The target is a transcriptional regulator of the Rrf2 family, from Deferribacterales. The site in question is a patch of helices and neighboring loops, where hydrophobic side chains lie beside polar and charged ones. The binder is a nanobody of 114 residues.

Target sequence: MAEYITREVDYAIRIVAYLAGKDERIKIDEICKKLYLKRPFVIKIIHKLNKCHILKTYTGKNGGILLAMDVSELSLYDIFQCLGFKTTINICTEKPEHCELNPICNITTFFAGIEKSLVNKLKNAKIKDFIFNDEDLNKM

Starting nanobody: QVQLVETGGGLVQPGGSLRLSCTASGFTDEYYIMTWYRQAPGKQRELVAVIFTGTGTTNYTDSVRGRFTISRDNTKNMVYLQMNSLKPEDTAVYYCNVVGNDSWGQGTQVTVSS

Here is the predicted structure of the unmutated complex.
């Protein structure tokens, strides 16, 4: 079964939401442990998020990872964009030139409407609304 | 190929203002993540500001927060950096770039001197 969002996007959201509740630098091993994520995958995702300036990484003994953006401004859409995830659902809306029934296709118009609604919901979904607290994670 | 052209630099007195422009071409993405960096002589290039052009989400390095404003015009595929209350320590070559792109433009020189 193929999920709409990828594991990479799903795990990126978890990592960002976890870090959003922290006021100190967090080690990669803690992220892996608390979120039940494998280290190589976490490293790859952190690298991508750092390149987008969503996270900031610090090296050395007192190093770690911090969220670099305001939790009230950072959206799920921003995370999707950072990871290069396309929000299209239908091949005709993604590649209209390859759709045999494009320009008269009501199906394409319908899915374009759904895709626009999805984008708007993602743009309005701010990280502040998804912050994990440590007490909830510790009960898992 | 992504091509980046920075304009708007110049010589200005402390407390003055400048508006930098970044023209980006050669890429097909409707939305992108644009950054402004600066590099002073003998120092490493440092982040100044970022904008996610899809949402308008922005962030700034602490030394410029409240003085600089990054903005966009998606219809012209342009990004701006409005620099107010300029200080001598803002003197640098300013560069824009798109996240994921390894090529840099020539930059634009900003000099803040009395």

Structures and outcomes alike were computed, not measured, with each effect inferred from a predicted interface. Numbering is sequential along each chain and follows no antibody scheme.

In the starting model, the nanobody made most of its contacts through CDR2. Its Phe52 lay against target Ile54, Met69 and Asp78, while Gly54, Thr55, Thr57 and Asn59 supplied hydrogen bonds. Ile33 of CDR1 and Val99 of CDR3 met target Cys52, and framework residues Tyr37 and Leu47 met target His53.

## Design 1: T55I

The T55I variant was predicted to be a far weaker binder than the running best, at this point the starting design. In CDR2, Thr55 had nestled against target Tyr77, Asp78 and Lys123 and hydrogen bonded to Asp78. With isoleucine, the nanobody could not be placed reliably on the target. Isoleucine keeps threonine's branched shape but is larger and has no hydroxyl, so it probably left the carboxylate short of a partner.

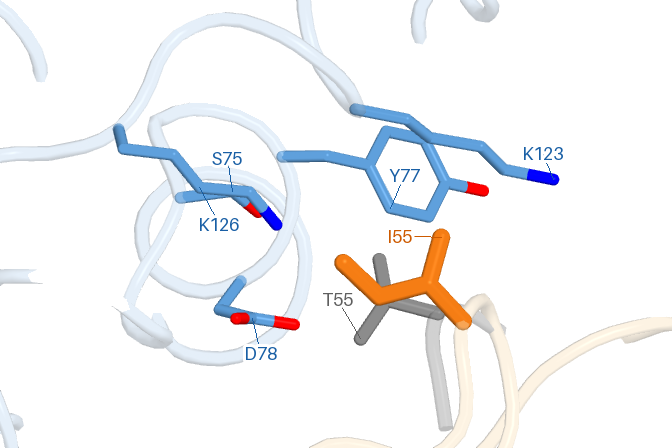
T55I beside target Tyr77, Asp78 and Lys123, with the old side chain in gray, the new one in orange and target residues in blue. These views use one predicted model apiece and draw its polar contacts as dashes; the discussion ignores those that don't recur across predictions.

## Design 2: T55N+T57S

The T55N+T57S variant bound the target far worse, according to the prediction. Both CDR2 threonines had hydrogen bonded to target Asp78, and Thr57 also to the backbone of target Glu73. Although both replacements were polar, no convincing complex emerged. Polarity alone was apparently not enough, but this design could not separate the two changes.

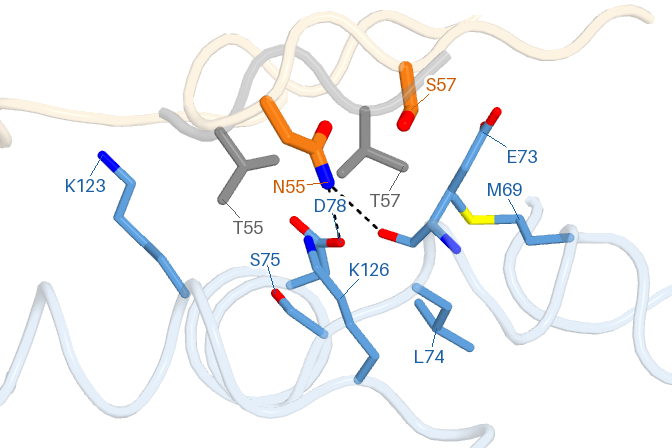
T55N+T57S with target Glu73, Asp78 and Lys123.

## Design 3: T57N+T58H

For T57N+T58H, the call was that predicted binding stayed about flat. Asn57 kept the hydrogen bonds to target Asp78 and the Glu73 backbone, and leaned on Met69 and Glu73 where threonine had leaned on Asp78. Its CDR2 neighbor at position 58 only grazed the target, at Glu73 before and Met69 afterward. Binder Phe52 picked up target Cys52. The preserved hydrogen bonds may explain why so little changed, and the starting design remained the running best.

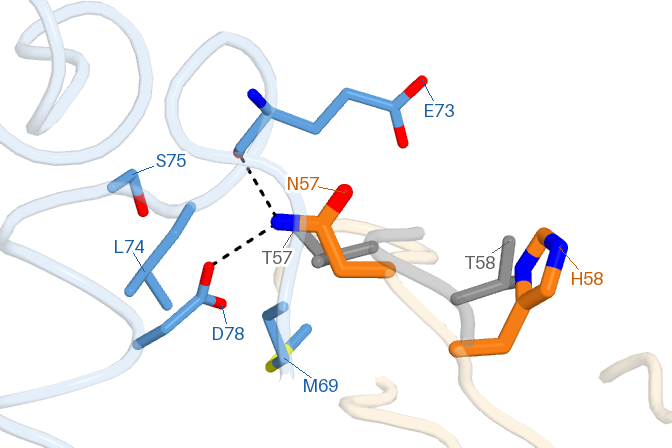
T57N+T58H near target Met69, Glu73 and Asp78.

## Design 4: I33Q+G54P

The I33Q+G54P variant was modelled as a much weaker binder than the running best. Ile33 in CDR1 had covered target Cys52 and Cys82, and the backbone of Gly54 in CDR2 had hydrogen bonded to target Lys123. The variant had no dependable docked position. Glutamine brings a polar amide to a fairly nonpolar spot, and proline sharply restricts a loop's backbone, so either could have been responsible.

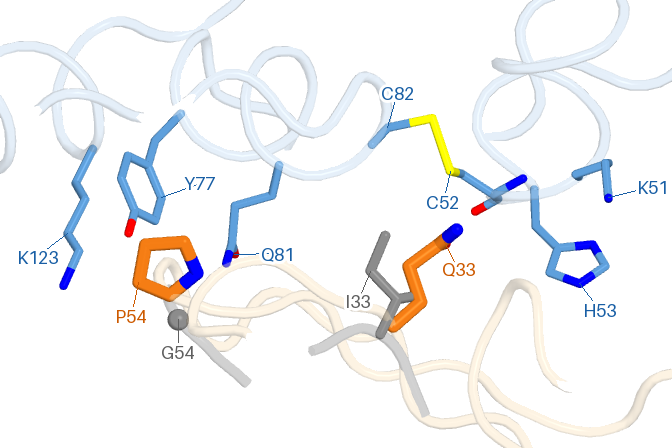
I33Q+G54P laid onto the earlier design's pose, with target Cys52, Cys82 and Lys123.

## Design 5: T55E

The T55E variant was expected to bind the target much worse. The prediction no longer settled on a bound arrangement, so there were no new contacts to read. Glutamate would put a longer, negatively charged side chain where threonine had hydrogen bonded to target Asp78, and repulsion may have added to the loss of that bond.

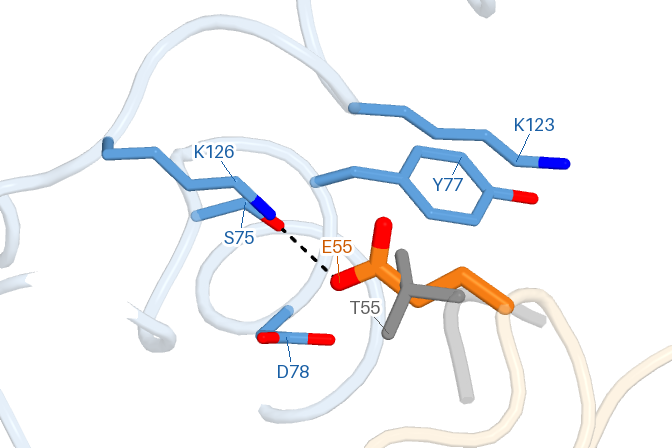
T55E next to target Tyr77, Asp78 and Lys123.

## Design 6: Y31D

With Y31D, predicted binding went up. Tyr31 in CDR1 had only brushed target Tyr77 and Gln81, whereas Asp31 sat against Tyr77 and hydrogen bonded to it. Binder Phe52 also gained contact with target Cys52. A carboxylate is a good acceptor for a tyrosine hydroxyl, and the positive charge of nearby target Lys123 probably suited it too. Y31D was carried forward as the running best.

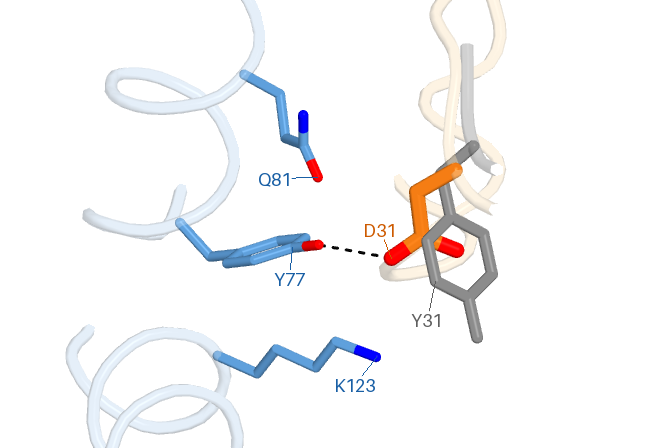
Y31D with target Tyr77, Gln81 and Lys123.

## Design 7: F52I+G54S

The F52I+G54S variant came out as a far weaker predicted binder than the running best. Phe52 had spanned target Cys52, Ile54, Met69 and Asp78, while binder Gly54 reached Lys123 through its backbone. No trustworthy placement survived these CDR2 replacements. Isoleucine may not cover the same surface as a flat ring, and serine may disfavor a turn that glycine allows, but neither was tested alone.

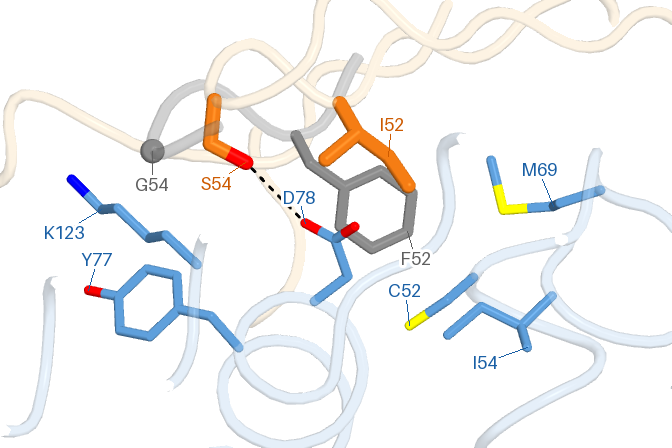
F52I+G54S among target Cys52, Ile54, Met69, Asp78 and Lys123.

## Design 8: D31W+V99W

The D31W+V99W variant was computed to bind far worse. Asp31 in CDR1 had hydrogen bonded to target Tyr77, and Val99 in CDR3 had rested on target Cys52. With tryptophan at both positions, the binding mode became uncertain. Losing the aspartate plausibly hurt, and either bulky ring may also have crowded the interface.

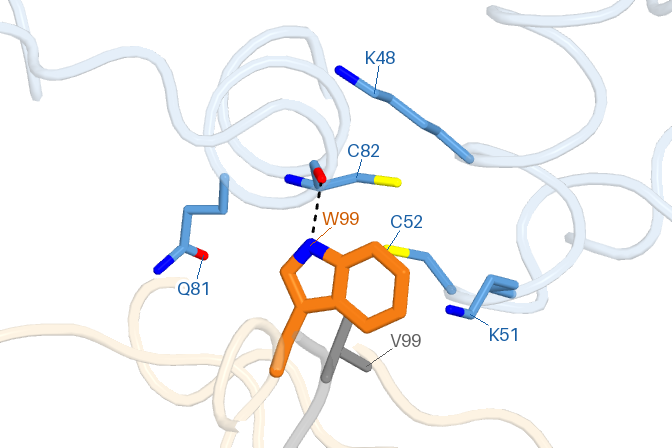
The V99W replacement near target Lys51, Cys52 and Cys82.

## Design 9: T57L+N59S

The call for T57L+N59S was a rise in predicted binding. In the running best, Thr57 had touched target Met69 and hydrogen bonded to Asp78. Leucine gave up that bond but lay across Met69, Glu73, Leu74 and Asp78.

Further along CDR2, Asn59 had hydrogen bonded to the backbone of target His53 and Ala68. Ser59 bonded to the His53 side chain instead and stayed against His53 and Met69. Broader packing may have compensated for the lost bonds, or the smaller serine may have fitted better. Both replacements joined Y31D in the running best.

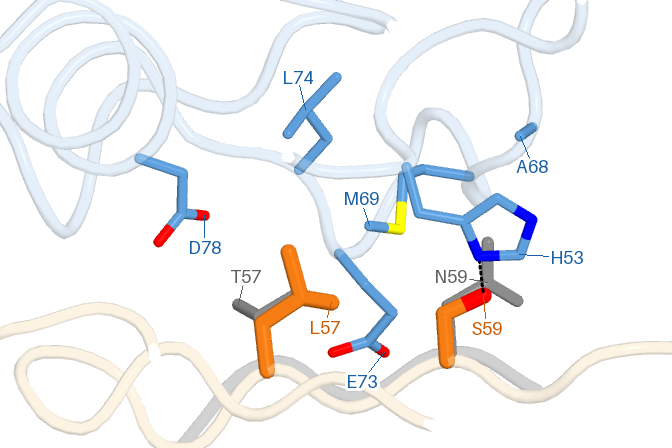
T57L+N59S with target His53, Ala68, Met69, Glu73, Leu74 and Asp78.

## Design 10: F52I+T55Q

The F52I+T55Q variant was predicted to be a much weaker binder than the running best. It lost both the ring that had covered target Cys52, Ile54, Met69 and Asp78 and the threonine that had hydrogen bonded to Asp78, and it yielded no credible complex. Glutamine can donate a hydrogen bond, but its reach may be too long here. Either CDR2 change could account for the drop.

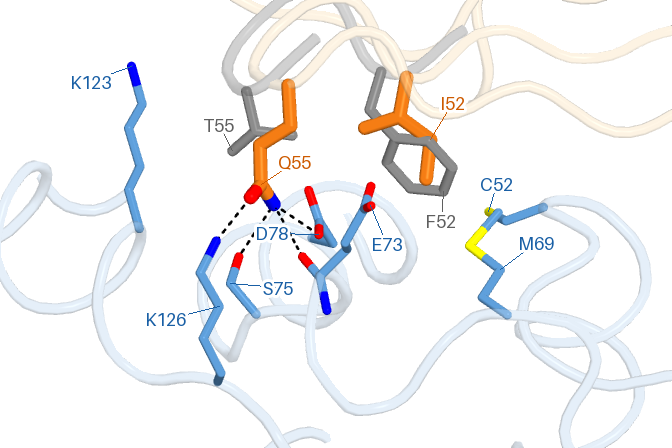
F52I+T55Q beside target Cys52, Met69, Asp78 and Lys123.

## Design 11: D31Y

The D31Y variant bound the target worse in the prediction. Restoring the original CDR1 tyrosine traded the hydrogen bond and close contact with target Tyr77 for glancing contact with Tyr77, Gln81 and Lys123. Meanwhile, target His53 lost its hydrogen bond to binder Ser59 and gained one to Tyr37. The result mirrored design 6, and Asp31 stayed.

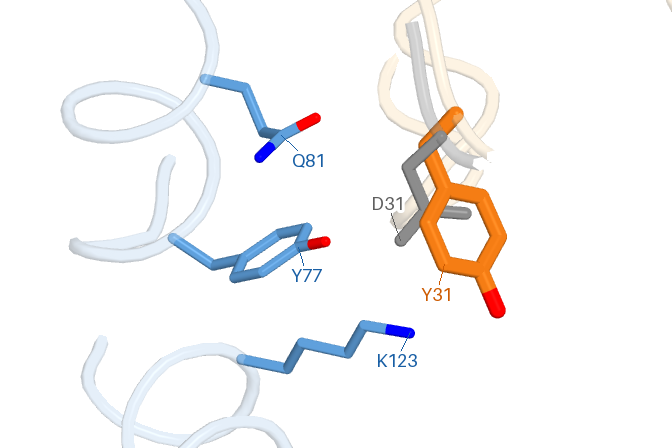
D31Y near target Tyr77, Gln81 and Lys123.

## Design 12: Y32H+F52V

For Y32H+F52V, computed binding was sharply down. Tyr32 in CDR1 had only skimmed target Gln81, whereas Phe52 had lain across Cys52, Ile54, Met69 and Asp78. The variant could not be positioned with any certainty. Shrinking Phe52 to valine seemed the likelier cause, given how much it had covered, though a part for His32 was not excluded.

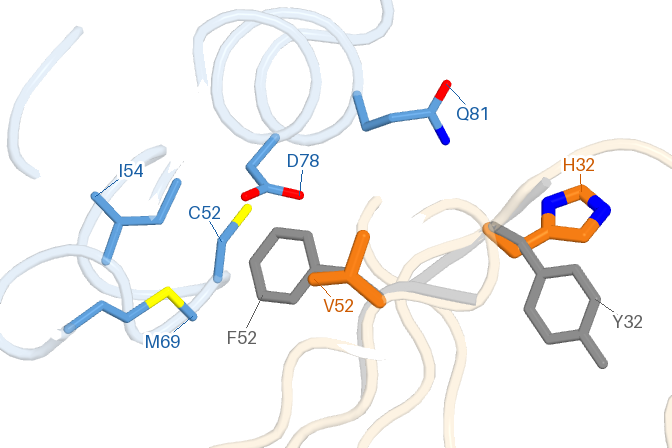
Y32H+F52V with target Cys52, Ile54, Met69, Asp78 and Gln81.

## Design 13: L57S+V99N

The L57S+V99N variant was modelled as a stronger binder than the running best. Ser57 exchanged leucine's broad packing for hydrogen bonds to target Asp78 and the Glu73 backbone. In CDR3, Asn99 gave up valine's contact with target Cys52 and found no consistent partner.

Elsewhere, binder Ser59 gained hydrogen bonds to the backbone of target His53 and Ala68, and framework Asp62 gained one to target Tyr58. A salt bridge between binder Asp29 and target Lys86 disappeared. The small serines may have let CDR2 settle more closely, but neither replacement was isolated, and both were carried forward. Since Ser57 was acceptable here, T55N became the likelier culprit in design 2.

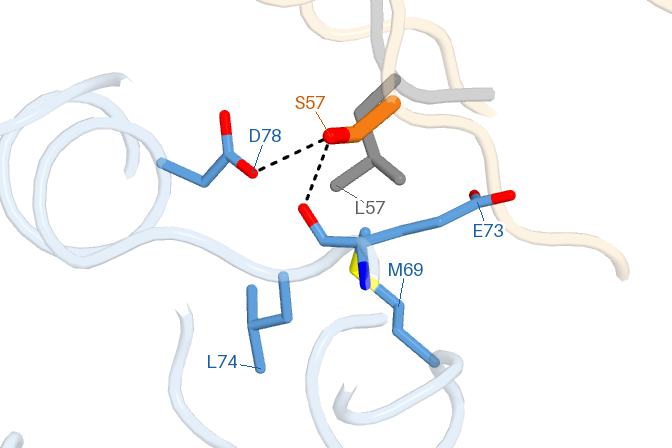
The L57S replacement with target Met69, Glu73, Leu74 and Asp78.

## Design 14: Y32F

The Y32F variant was expected to bind the target about as well as the running best. Tyrosine and phenylalanine each made only marginal contact with target Gln81, so the hydroxyl at this CDR1 position apparently contributed little. The running best kept Tyr32.

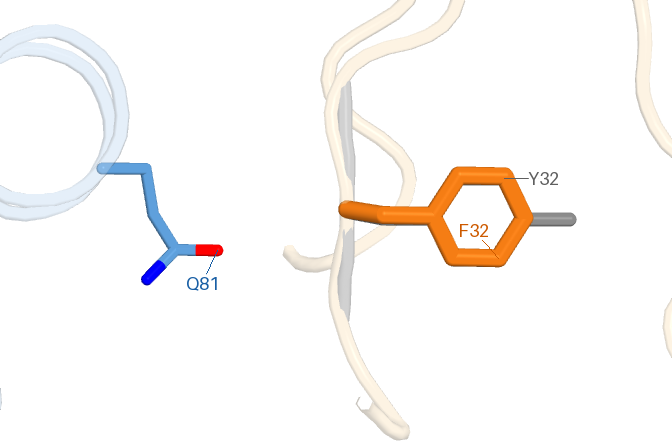
Y32F beside target Gln81.

## Design 15: D31Y

When D31Y was made in this running best, predicted binding went far down. By now Asp31 had a salt bridge with target Lys123, along with its hydrogen bond and packing at Tyr77. Tyrosine offered only a hydrogen bond to Lys123, and binder Asp62 lost its bond to target Tyr58. The lost charge pairing may explain why the same replacement cost more than in design 11.

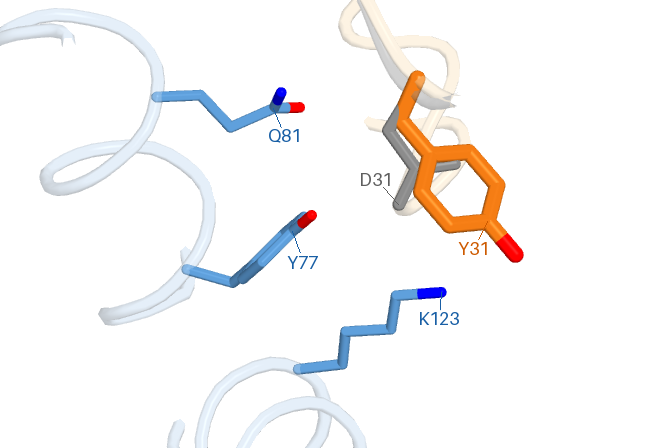
D31Y shown with target Tyr77, Gln81 and Lys123.

## Design 16: T55F

The T55F variant was predicted to be a far weaker binder than the running best. Thr55 had still been tucked against target Tyr77, Asp78 and Lys123, and phenylalanine left no reliable bound structure. Its ring cannot replace the hydrogen bond to Asp78 and was probably too large for the space.

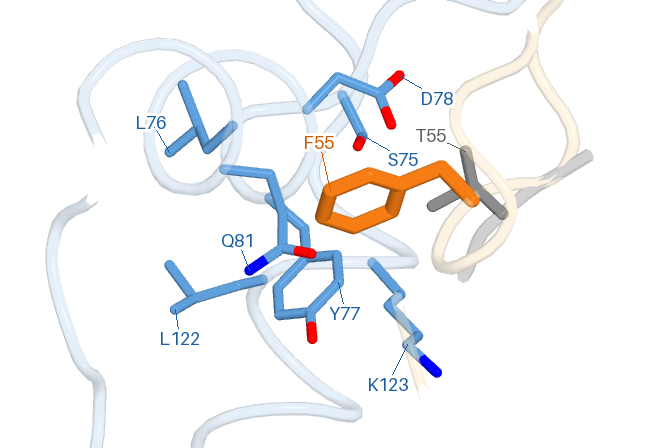
T55F laid onto the earlier design's pose, with target Tyr77, Asp78 and Lys123.

## The resulting nanobody

The overall best was design 13, which differed from the start by Y31D+T57S+N59S+V99N. It was predicted to bind far better than the starting nanobody, and its interface was modelled with confidence.

Final sequence: QVQLVETGGGLVQPGGSLRLSCTASGFTDEDYIMTWYRQAPGKQRELVAVIFTGTGSTSYTDSVRGRFTISRDNTKNMVYLQMNSLKPEDTAVYYCNVNGNDSWGQGTQVTVSS

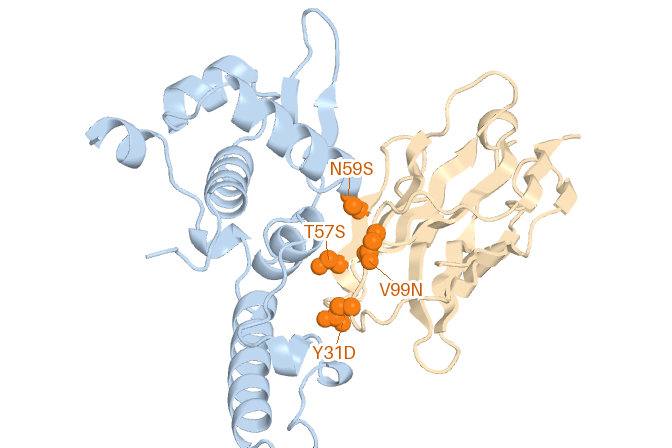
The whole final complex, with the target in pale blue, the binder in pale orange and the side chains that differ from the start as orange spheres.

## What this target wants

The predictions favored an interface carried by CDR2, with Phe52 over target Cys52, Ile54 and Met69, Thr55 hydrogen bonded to Asp78, and the Gly54 backbone meeting Lys123. Binder position 57 was more permissive, accommodating threonine, asparagine, leucine and serine. The best combination had serines at 57 and 59, bonding to target side chains and backbone alike, although neither was tested alone.

In CDR1, the predictions clearly favored a short, acidic aspartate at 31, facing target Tyr77 and Lys123. Supporting contacts came from binder Ile33 against target Gln81 and Cys82, Leu47 against His53, and Asp62 with Lys56 and Tyr58. Neither the Tyr32 hydroxyl nor a contact from position 99 appeared necessary.

The clearest things to avoid were tyrosine at 31 and larger side chains in place of Thr55, whether hydrophobic or charged. Smaller aliphatic residues at 52, amides at 55, replacements of Gly54, glutamine at 33 and tryptophans at 31 and 99 also accompanied large predicted losses, but those warnings rest on paired replacements only.